# Designing a nanobody against a winged helix-turn-helix domain-containing protein

Target, a winged helix-turn-helix domain-containing protein from Candidatus Bathyarchaeota: MSLEDYAKSKLWPILVETVHALIMYTHHKTYTEEVILSEKPDVKPNELAAQLGIPLGEALVILHELEKQVK

Starting nanobody, numbered sequentially along the chain: QVQLQESGGGLVQAGGSLRLSCAASGRTISTYNVGWFRQAPGKEREFVAAVMGPDGRAYNADSVKGRFTISRDNAKNTVSLQMNSLKPEDTAVYYCAAEGYDSSAGGYSGYWGQGTQVTVSS

All structures and binding outcomes here are computer predictions, not measurements.

## Trial 1: Y101E and Y108T

Q: What happens when two CDR3 tyrosines become glutamate and threonine?

A: Predicted affinity decreases sharply, and the starting design stays. The binder's Tyr108 originally rests against target Leu22, Ile54 and Pro55, while its Tyr101 grazes the same area. The variant cannot be placed reliably. Losing aromatic cover over this nonpolar patch may be responsible, though the mutations' effects cannot be separated.

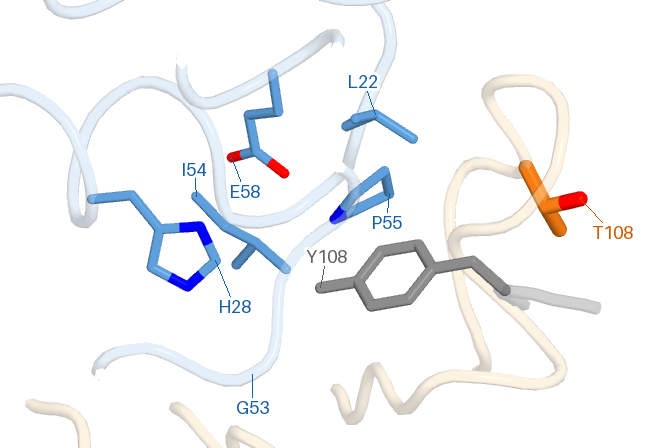
Y108T overlaid on the earlier pose near Leu22, Ile54 and Pro55, with the old side chain gray, the new one orange and target residues blue. Throughout, dashed lines are the polar contacts of just the one model drawn; a bond that most other predictions lack is treated as absent in the text.

## Trial 2: M52W and S109Y

Q: How do aromatic rings fare at CDR2 position 52 and CDR3 position 109?

A: The pair brings a large decrease in predicted affinity and is dropped. Before mutation, binder Met52 lies against target Tyr31, and binder Ser109 has no lasting contact. No dependable complex emerges, so crowding by either ring is only a guess.

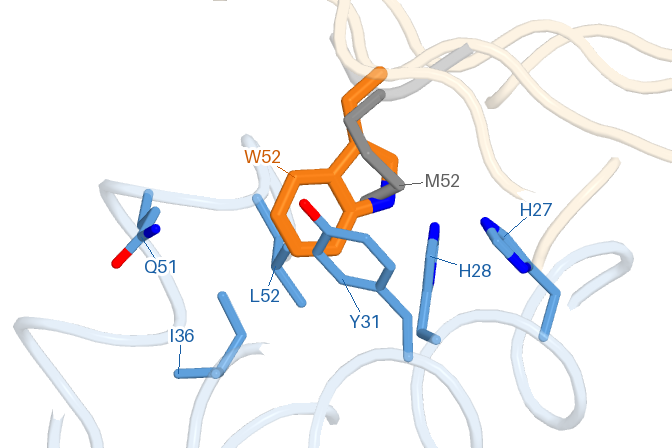
M52W overlaid on the earlier pose near target His27, His28 and Tyr31.

## Trial 3: N33M and G35F

Q: What follows from placing methionine and phenylalanine in CDR1?

A: Predicted affinity decreases steeply, so neither is kept. The original Asn33 hydrogen-bonds to target His28 and the backbone of target Leu52, which methionine cannot readily do. Binder Gly35, which skims target Met24, may have little room for a ring. The variant's placement is too uncertain to test either idea.

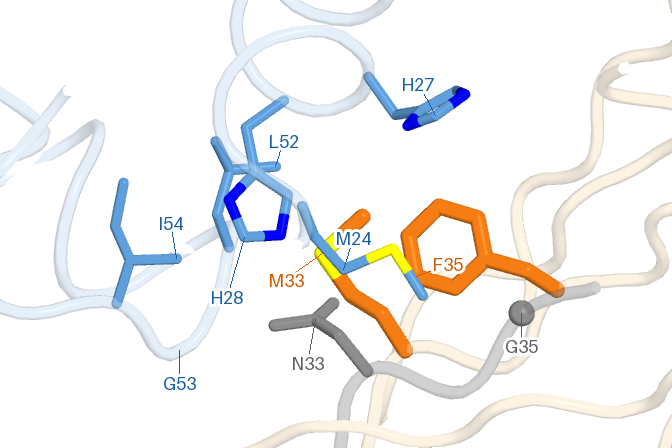
N33M and G35F near target Met24, His28 and Leu52.

## Trial 4: M52K and Y59E

Q: What does a pair of opposite charges do in CDR2?

A: It decreases predicted affinity and is set aside. Binder Lys52 keeps methionine's contact with target Tyr31 and adds hydrogen bonds to target His27 and His28. However, binder Tyr59's hydrogen bond to target Glu34 is lost, and Glu59 puts a negative charge beside that acid. Repulsion may outweigh the new bonds.

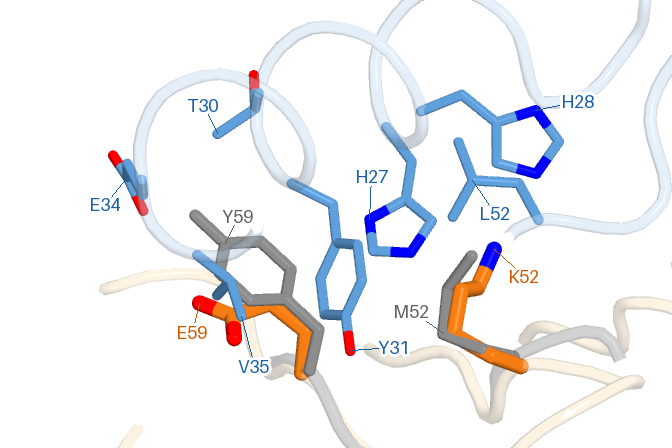
M52K and Y59E near target His27, His28, Tyr31 and Glu34.

## Trial 5: Y108L

Q: What is the effect of leucine in place of CDR3's Tyr108?

A: A large decrease in predicted affinity rules it out. No reliable binding arrangement remains, although leucine is hydrophobic. This single mutation suggests that target Leu22, Ile54 and Pro55 need tyrosine's broad, flat shape as well as a nonpolar partner.

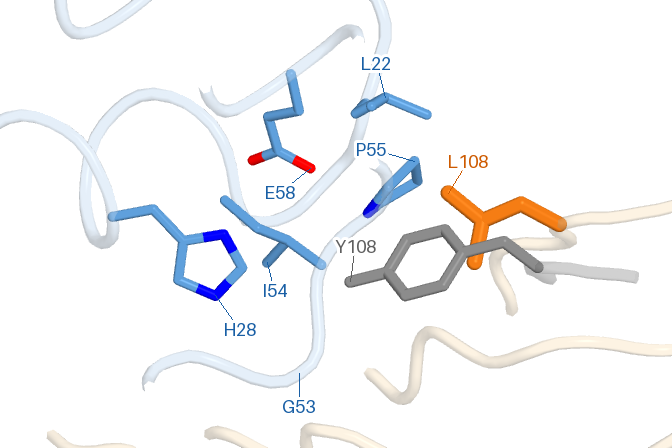
Y108L near target Leu22, Ile54 and Pro55.

## Trial 6: A50V

Q: How does the design respond to valine at CDR2 position 50?

A: Predicted affinity is essentially unchanged, and alanine stays. Where alanine only brushes target Met24, valine presses against both Met24 and His27. Meanwhile, binder Asn33 loses its packing against target His28, so the gain and loss may cancel.

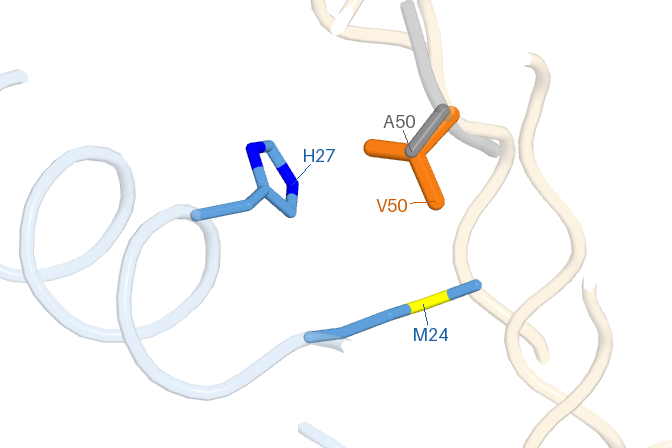
A50V beside target Met24 and His27.

## Trial 7: E99A and Y111L

Q: What comes of shrinking these two CDR3 side chains?

A: Predicted affinity holds about level, and the pair is not adopted. Binder Glu99 lies along target Leu22, Ile23 and Met24 and hydrogen-bonds to the backbone of the latter two, whereas Ala99 touches only Met24. Binder position 111 grazes target Ile23 either way. Removing Glu99's charge from near target Glu58 may offset the lost bonds.

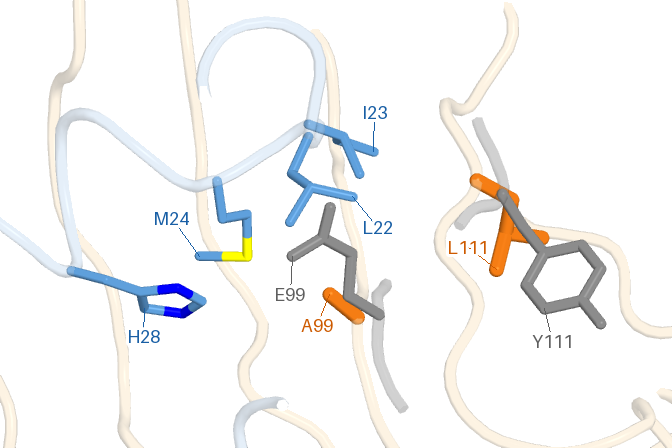
E99A and Y111L near target Leu22, Ile23 and Met24.

## Trial 8: N33K and Y108H

Q: What happens with lysine in CDR1 and histidine in CDR3?

A: Predicted affinity decreases greatly, and the starting design remains. The mutations replace the binder's partner for target His28 and its cover for target Leu22, Ile54 and Pro55. The resulting complex is too uncertain to interpret, and either change could be responsible.

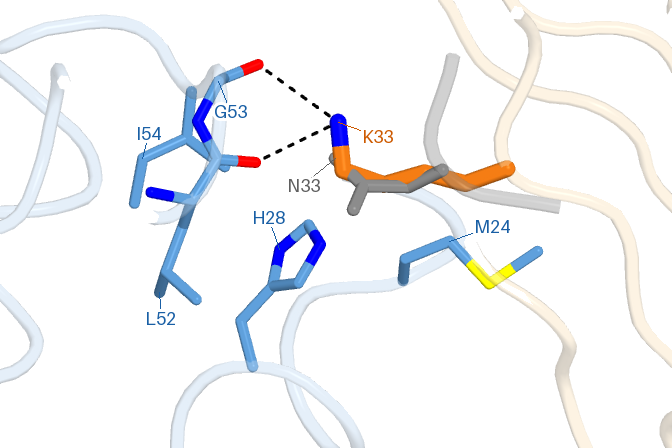
N33K near target Met24, His28 and Leu52.

## Trial 9: A98N

Q: What does asparagine do at the base of CDR3?

A: Predicted affinity decreases, so alanine is retained. Binder Ala98 lightly touches target Ile23, while Asn98 has no consistent target partner. Elsewhere, target Gly53 gains a backbone hydrogen bond from binder Asn33 but loses contact with binder Pro54. These shifts do not clearly explain the result.

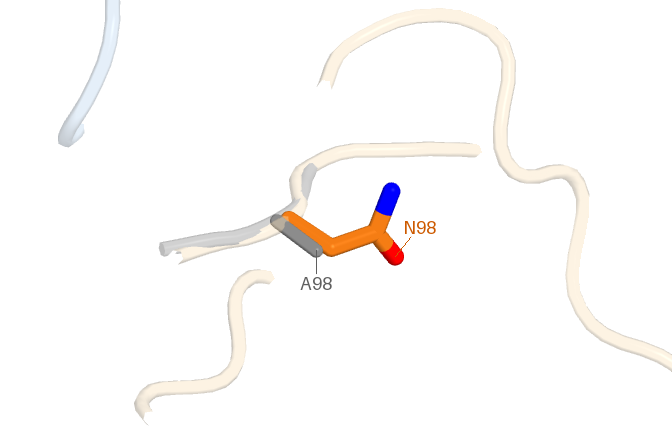
A98N, with no target residue close enough to be drawn.

## Trial 10: M52N

Q: What if CDR2's Met52 becomes a shorter, polar asparagine?

A: Predicted affinity increases, making this the best design so far. The binder trades methionine's contact with target Tyr31 for a hydrogen bond to target His27. A neutral amide can donate or accept hydrogen bonds, which plausibly suits histidine in this setting.

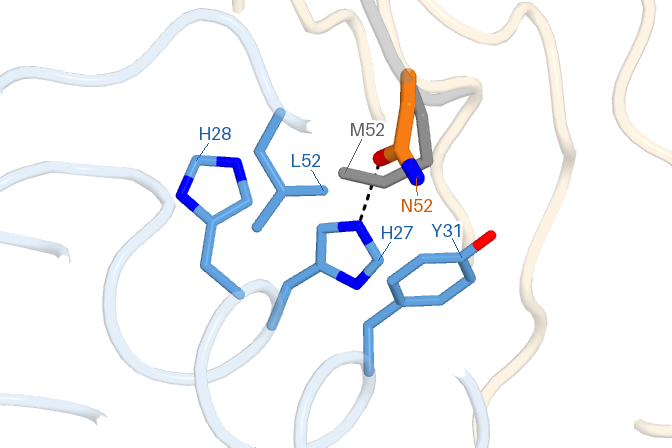
M52N near target His27, His28 and Tyr31.

## Trial 11: N52E and S109E

Q: How does the Asn52 design respond to glutamates in CDR2 and CDR3?

A: Its predicted affinity decreases, and both mutations are discarded. Binder Glu52 preserves the hydrogen bond to target His27 and also reaches target Tyr31, while binder position 109 still has no regular partner. The contacts do not explain the decrease, though added negative charge may be unfavorable near the target's acidic residues.

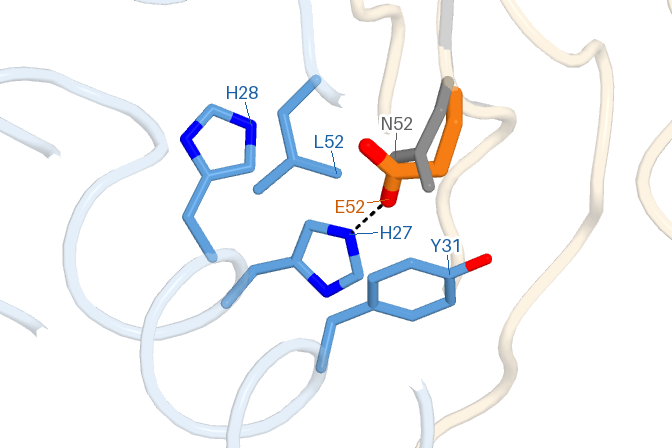
N52E near target His27, His28 and Tyr31.

## Trial 12: N33T and Y59W

Q: What results from threonine in CDR1 together with tryptophan in CDR2?

A: An increase in predicted affinity makes this the best design so far, with Asn52 retained. Binder Thr33 keeps the hydrogen bond to target His28, gives up the one to target Leu52's backbone, and nestles against Met24 and His28. Binder Trp59 loses tyrosine's hydrogen bond to target Glu34 but spreads over His27, Thr30, Tyr31, Glu34 and Val35. Better packing at either position could explain the gain.

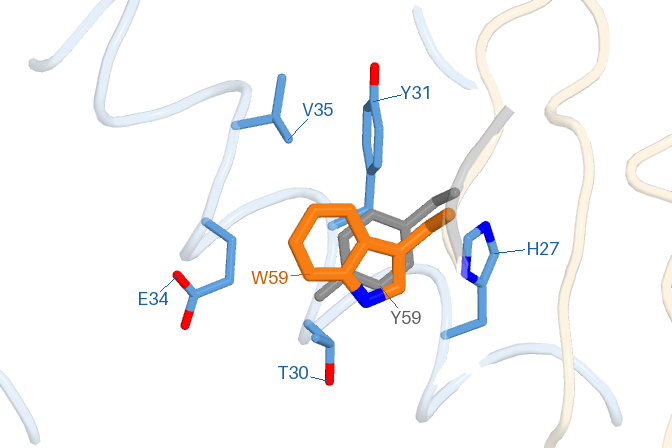
Y59W near target His27, Thr30, Tyr31, Glu34 and Val35.

## Trial 13: D55P and Y108H

Q: What do proline in CDR2 and histidine in CDR3 do together?

A: They decrease predicted affinity by a wide margin and are rejected. Binder Asp55 hydrogen-bonds to target Tyr31 and Gln51, including a backbone-to-backbone bond with Gln51. Proline, which has no backbone NH, loses all of this, and neighboring Pro54 comes away from the target too. Binder His108 retains target Leu22 and Pro55 but loses Ile54. Both sites probably contribute.

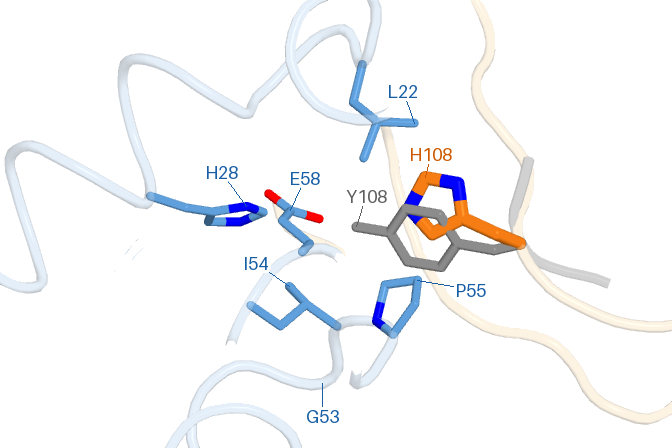
Y108H near target Leu22, Ile54 and Pro55.

## Trial 14: N52M and W59L

Q: What happens when methionine returns to CDR2 alongside leucine at position 59?

A: Predicted affinity increases, and this becomes the best design so far, still carrying Thr33. Binder Met52 exchanges the hydrogen bond to target His27 for packing against His27 and Tyr31. Binder Leu59 covers His27, Thr30 and Tyr31 without reaching Glu34 or Val35. The two flexible, nonpolar side chains may fit well together around the target's rings. Since asparagine improves on methionine in trial 10, the preference at 52 seems to depend on its neighbors.

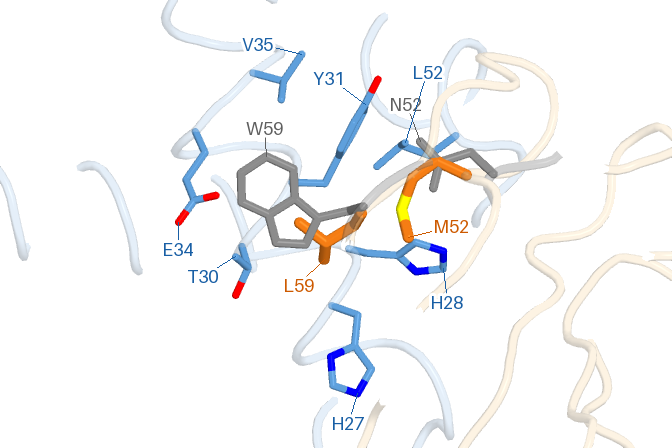
N52M and W59L near target His27, Thr30 and Tyr31.

## Trial 15: R57S

Q: What is the result of serine replacing CDR2's Arg57?

A: Predicted affinity decreases, so arginine stays. Serine still touches and hydrogen-bonds to target Tyr31, but it cannot form arginine's salt bridge with target Glu39. That points to the charge pair as the useful feature.

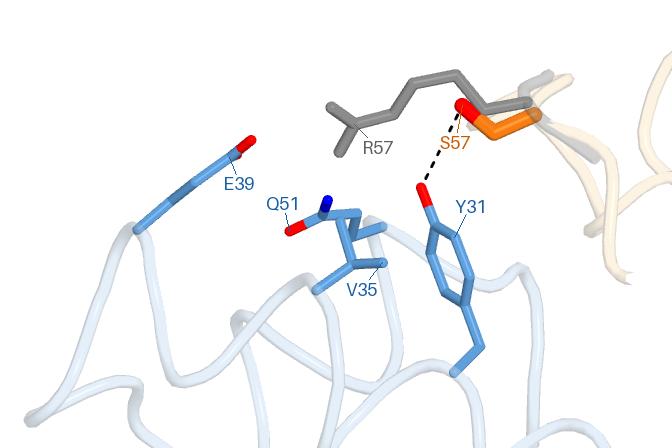
R57S near target Tyr31 and Glu39.

## Trial 16: Y101R

Q: How does arginine compare with tyrosine at CDR3 position 101?

A: The two give about the same predicted affinity, and tyrosine is kept. Its ring leans on target Ile54 and Pro55, whereas arginine hydrogen-bonds to Ile54's backbone. This position apparently accepts either kind of interaction.

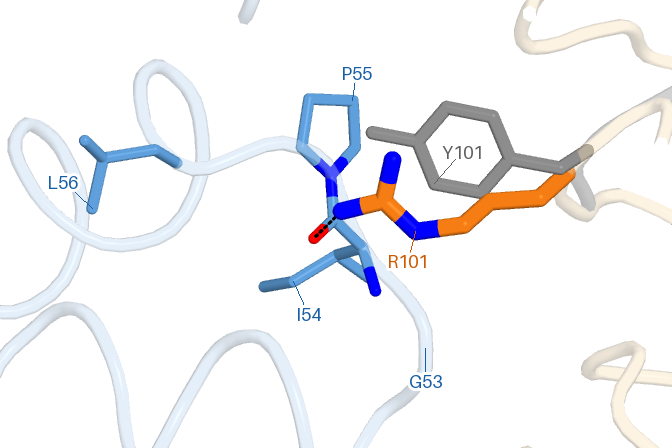
Y101R near target Ile54 and Pro55.

## Trial 17: G53P

Q: What does proline do in place of CDR2's Gly53?

A: It decreases predicted affinity and is not carried forward. Proline makes fuller contact with target Leu52 than glycine does, but the adjacent binder Pro54 loses its hold on target Leu52 and Gly53. Binder Phe37 also parts from target His27. The stiffer backbone may distort the loop.

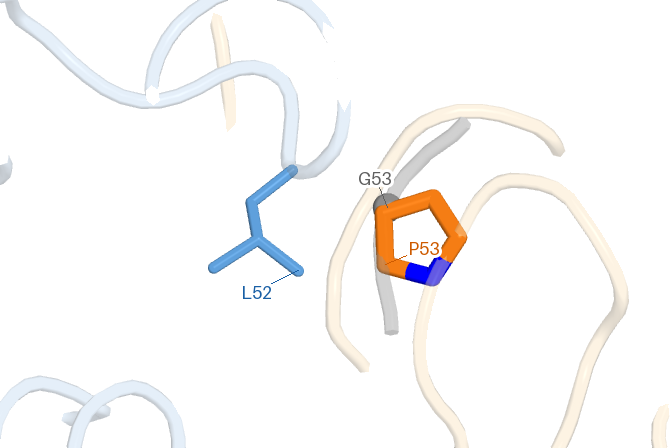
G53P beside target Leu52.

## Trial 18: G35E and P54A

Q: How do glutamate in CDR1 and alanine in CDR2 affect the design?

A: Predicted affinity decreases heavily, and neither is adopted. Binder Gly35 sits near hydrophobic target Met24, an unpromising place for a charge, and binder Pro54 supplies a ring against target Leu52 and Gly53. With no trustworthy structure for the variant, the cause remains open.

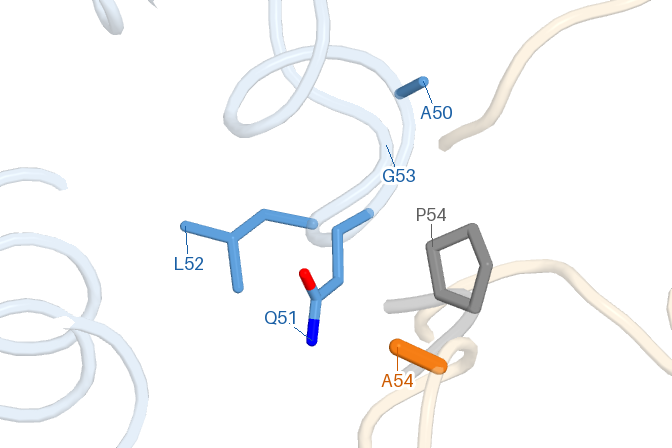
P54A near target Gln51, Leu52 and Gly53.

## Trial 19: T33N and M52W

Q: What follows from restoring asparagine in CDR1 while placing tryptophan in CDR2?

A: The decrease in predicted affinity is large, so Thr33 and Met52 stay. Binder Asn33 bonds to target Leu52's backbone but loses target His28. Binder Trp52 now engages His28, along with Tyr31 and Leu52, and leaves His27. Binder Asp55 and Tyr101 also lose packing. The bulky ring may unsettle its neighbors, though it is never tested alone.

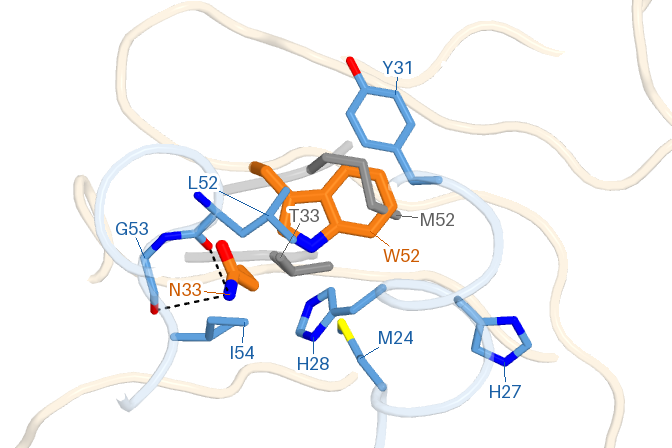
T33N and M52W near target Met24, His27, His28, Tyr31 and Leu52.

## The resulting design

The overall best comes from trial 14. It differs from the start by N33T and Y59L, has a confidently modelled interface, and shows a large increase in predicted affinity.

Final sequence: QVQLQESGGGLVQAGGSLRLSCAASGRTISTYTVGWFRQAPGKEREFVAAVMGPDGRALNADSVKGRFTISRDNAKNTVSLQMNSLKPEDTAVYYCAAEGYDSSAGGYSGYWGQGTQVTVSS

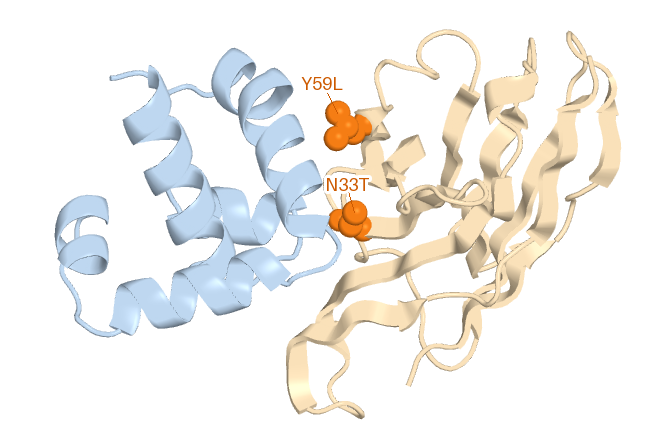
The whole final complex, with the target pale blue, the binder pale orange and the side chains that differ from the start as orange spheres.

## What this target wants from a binder

The predictions favor tyrosine at binder position 108, covering target Leu22, Ile54 and Pro55, and arginine at 57, pairing with target Glu39. Single mutations support both choices.

Around target Met24, His27, His28 and Tyr31, the favored combination is a small hydrogen-bonding Thr33 with nonpolar Met52 and Leu59, though their separate contributions are unresolved. Asparagine also suits position 52 alongside Asn33 and Tyr59. In the CDR2 turn, the predictions favor flexible Gly53 and, less certainly, Pro54 against target Leu52 and Gly53, with Asp55 bonding to target Tyr31 and Gln51.

The binder's framework residues Phe37, Phe47 and Trp112 provide aromatic cover for target Ile23, Met24 and His27, but are untested. Positions 50, 99, 101 and 111 tolerate the particular substitutions in trials 6, 7 and 16.

The predictions argue against smaller side chains at 108, serine at 57, proline at 53 and asparagine at 98. On the weaker evidence of paired mutations, they also disfavor long side chains at 33, bulk or charge at 35, tryptophan or charge at 52, proline at 55, and an acid at 59 beside target Glu34.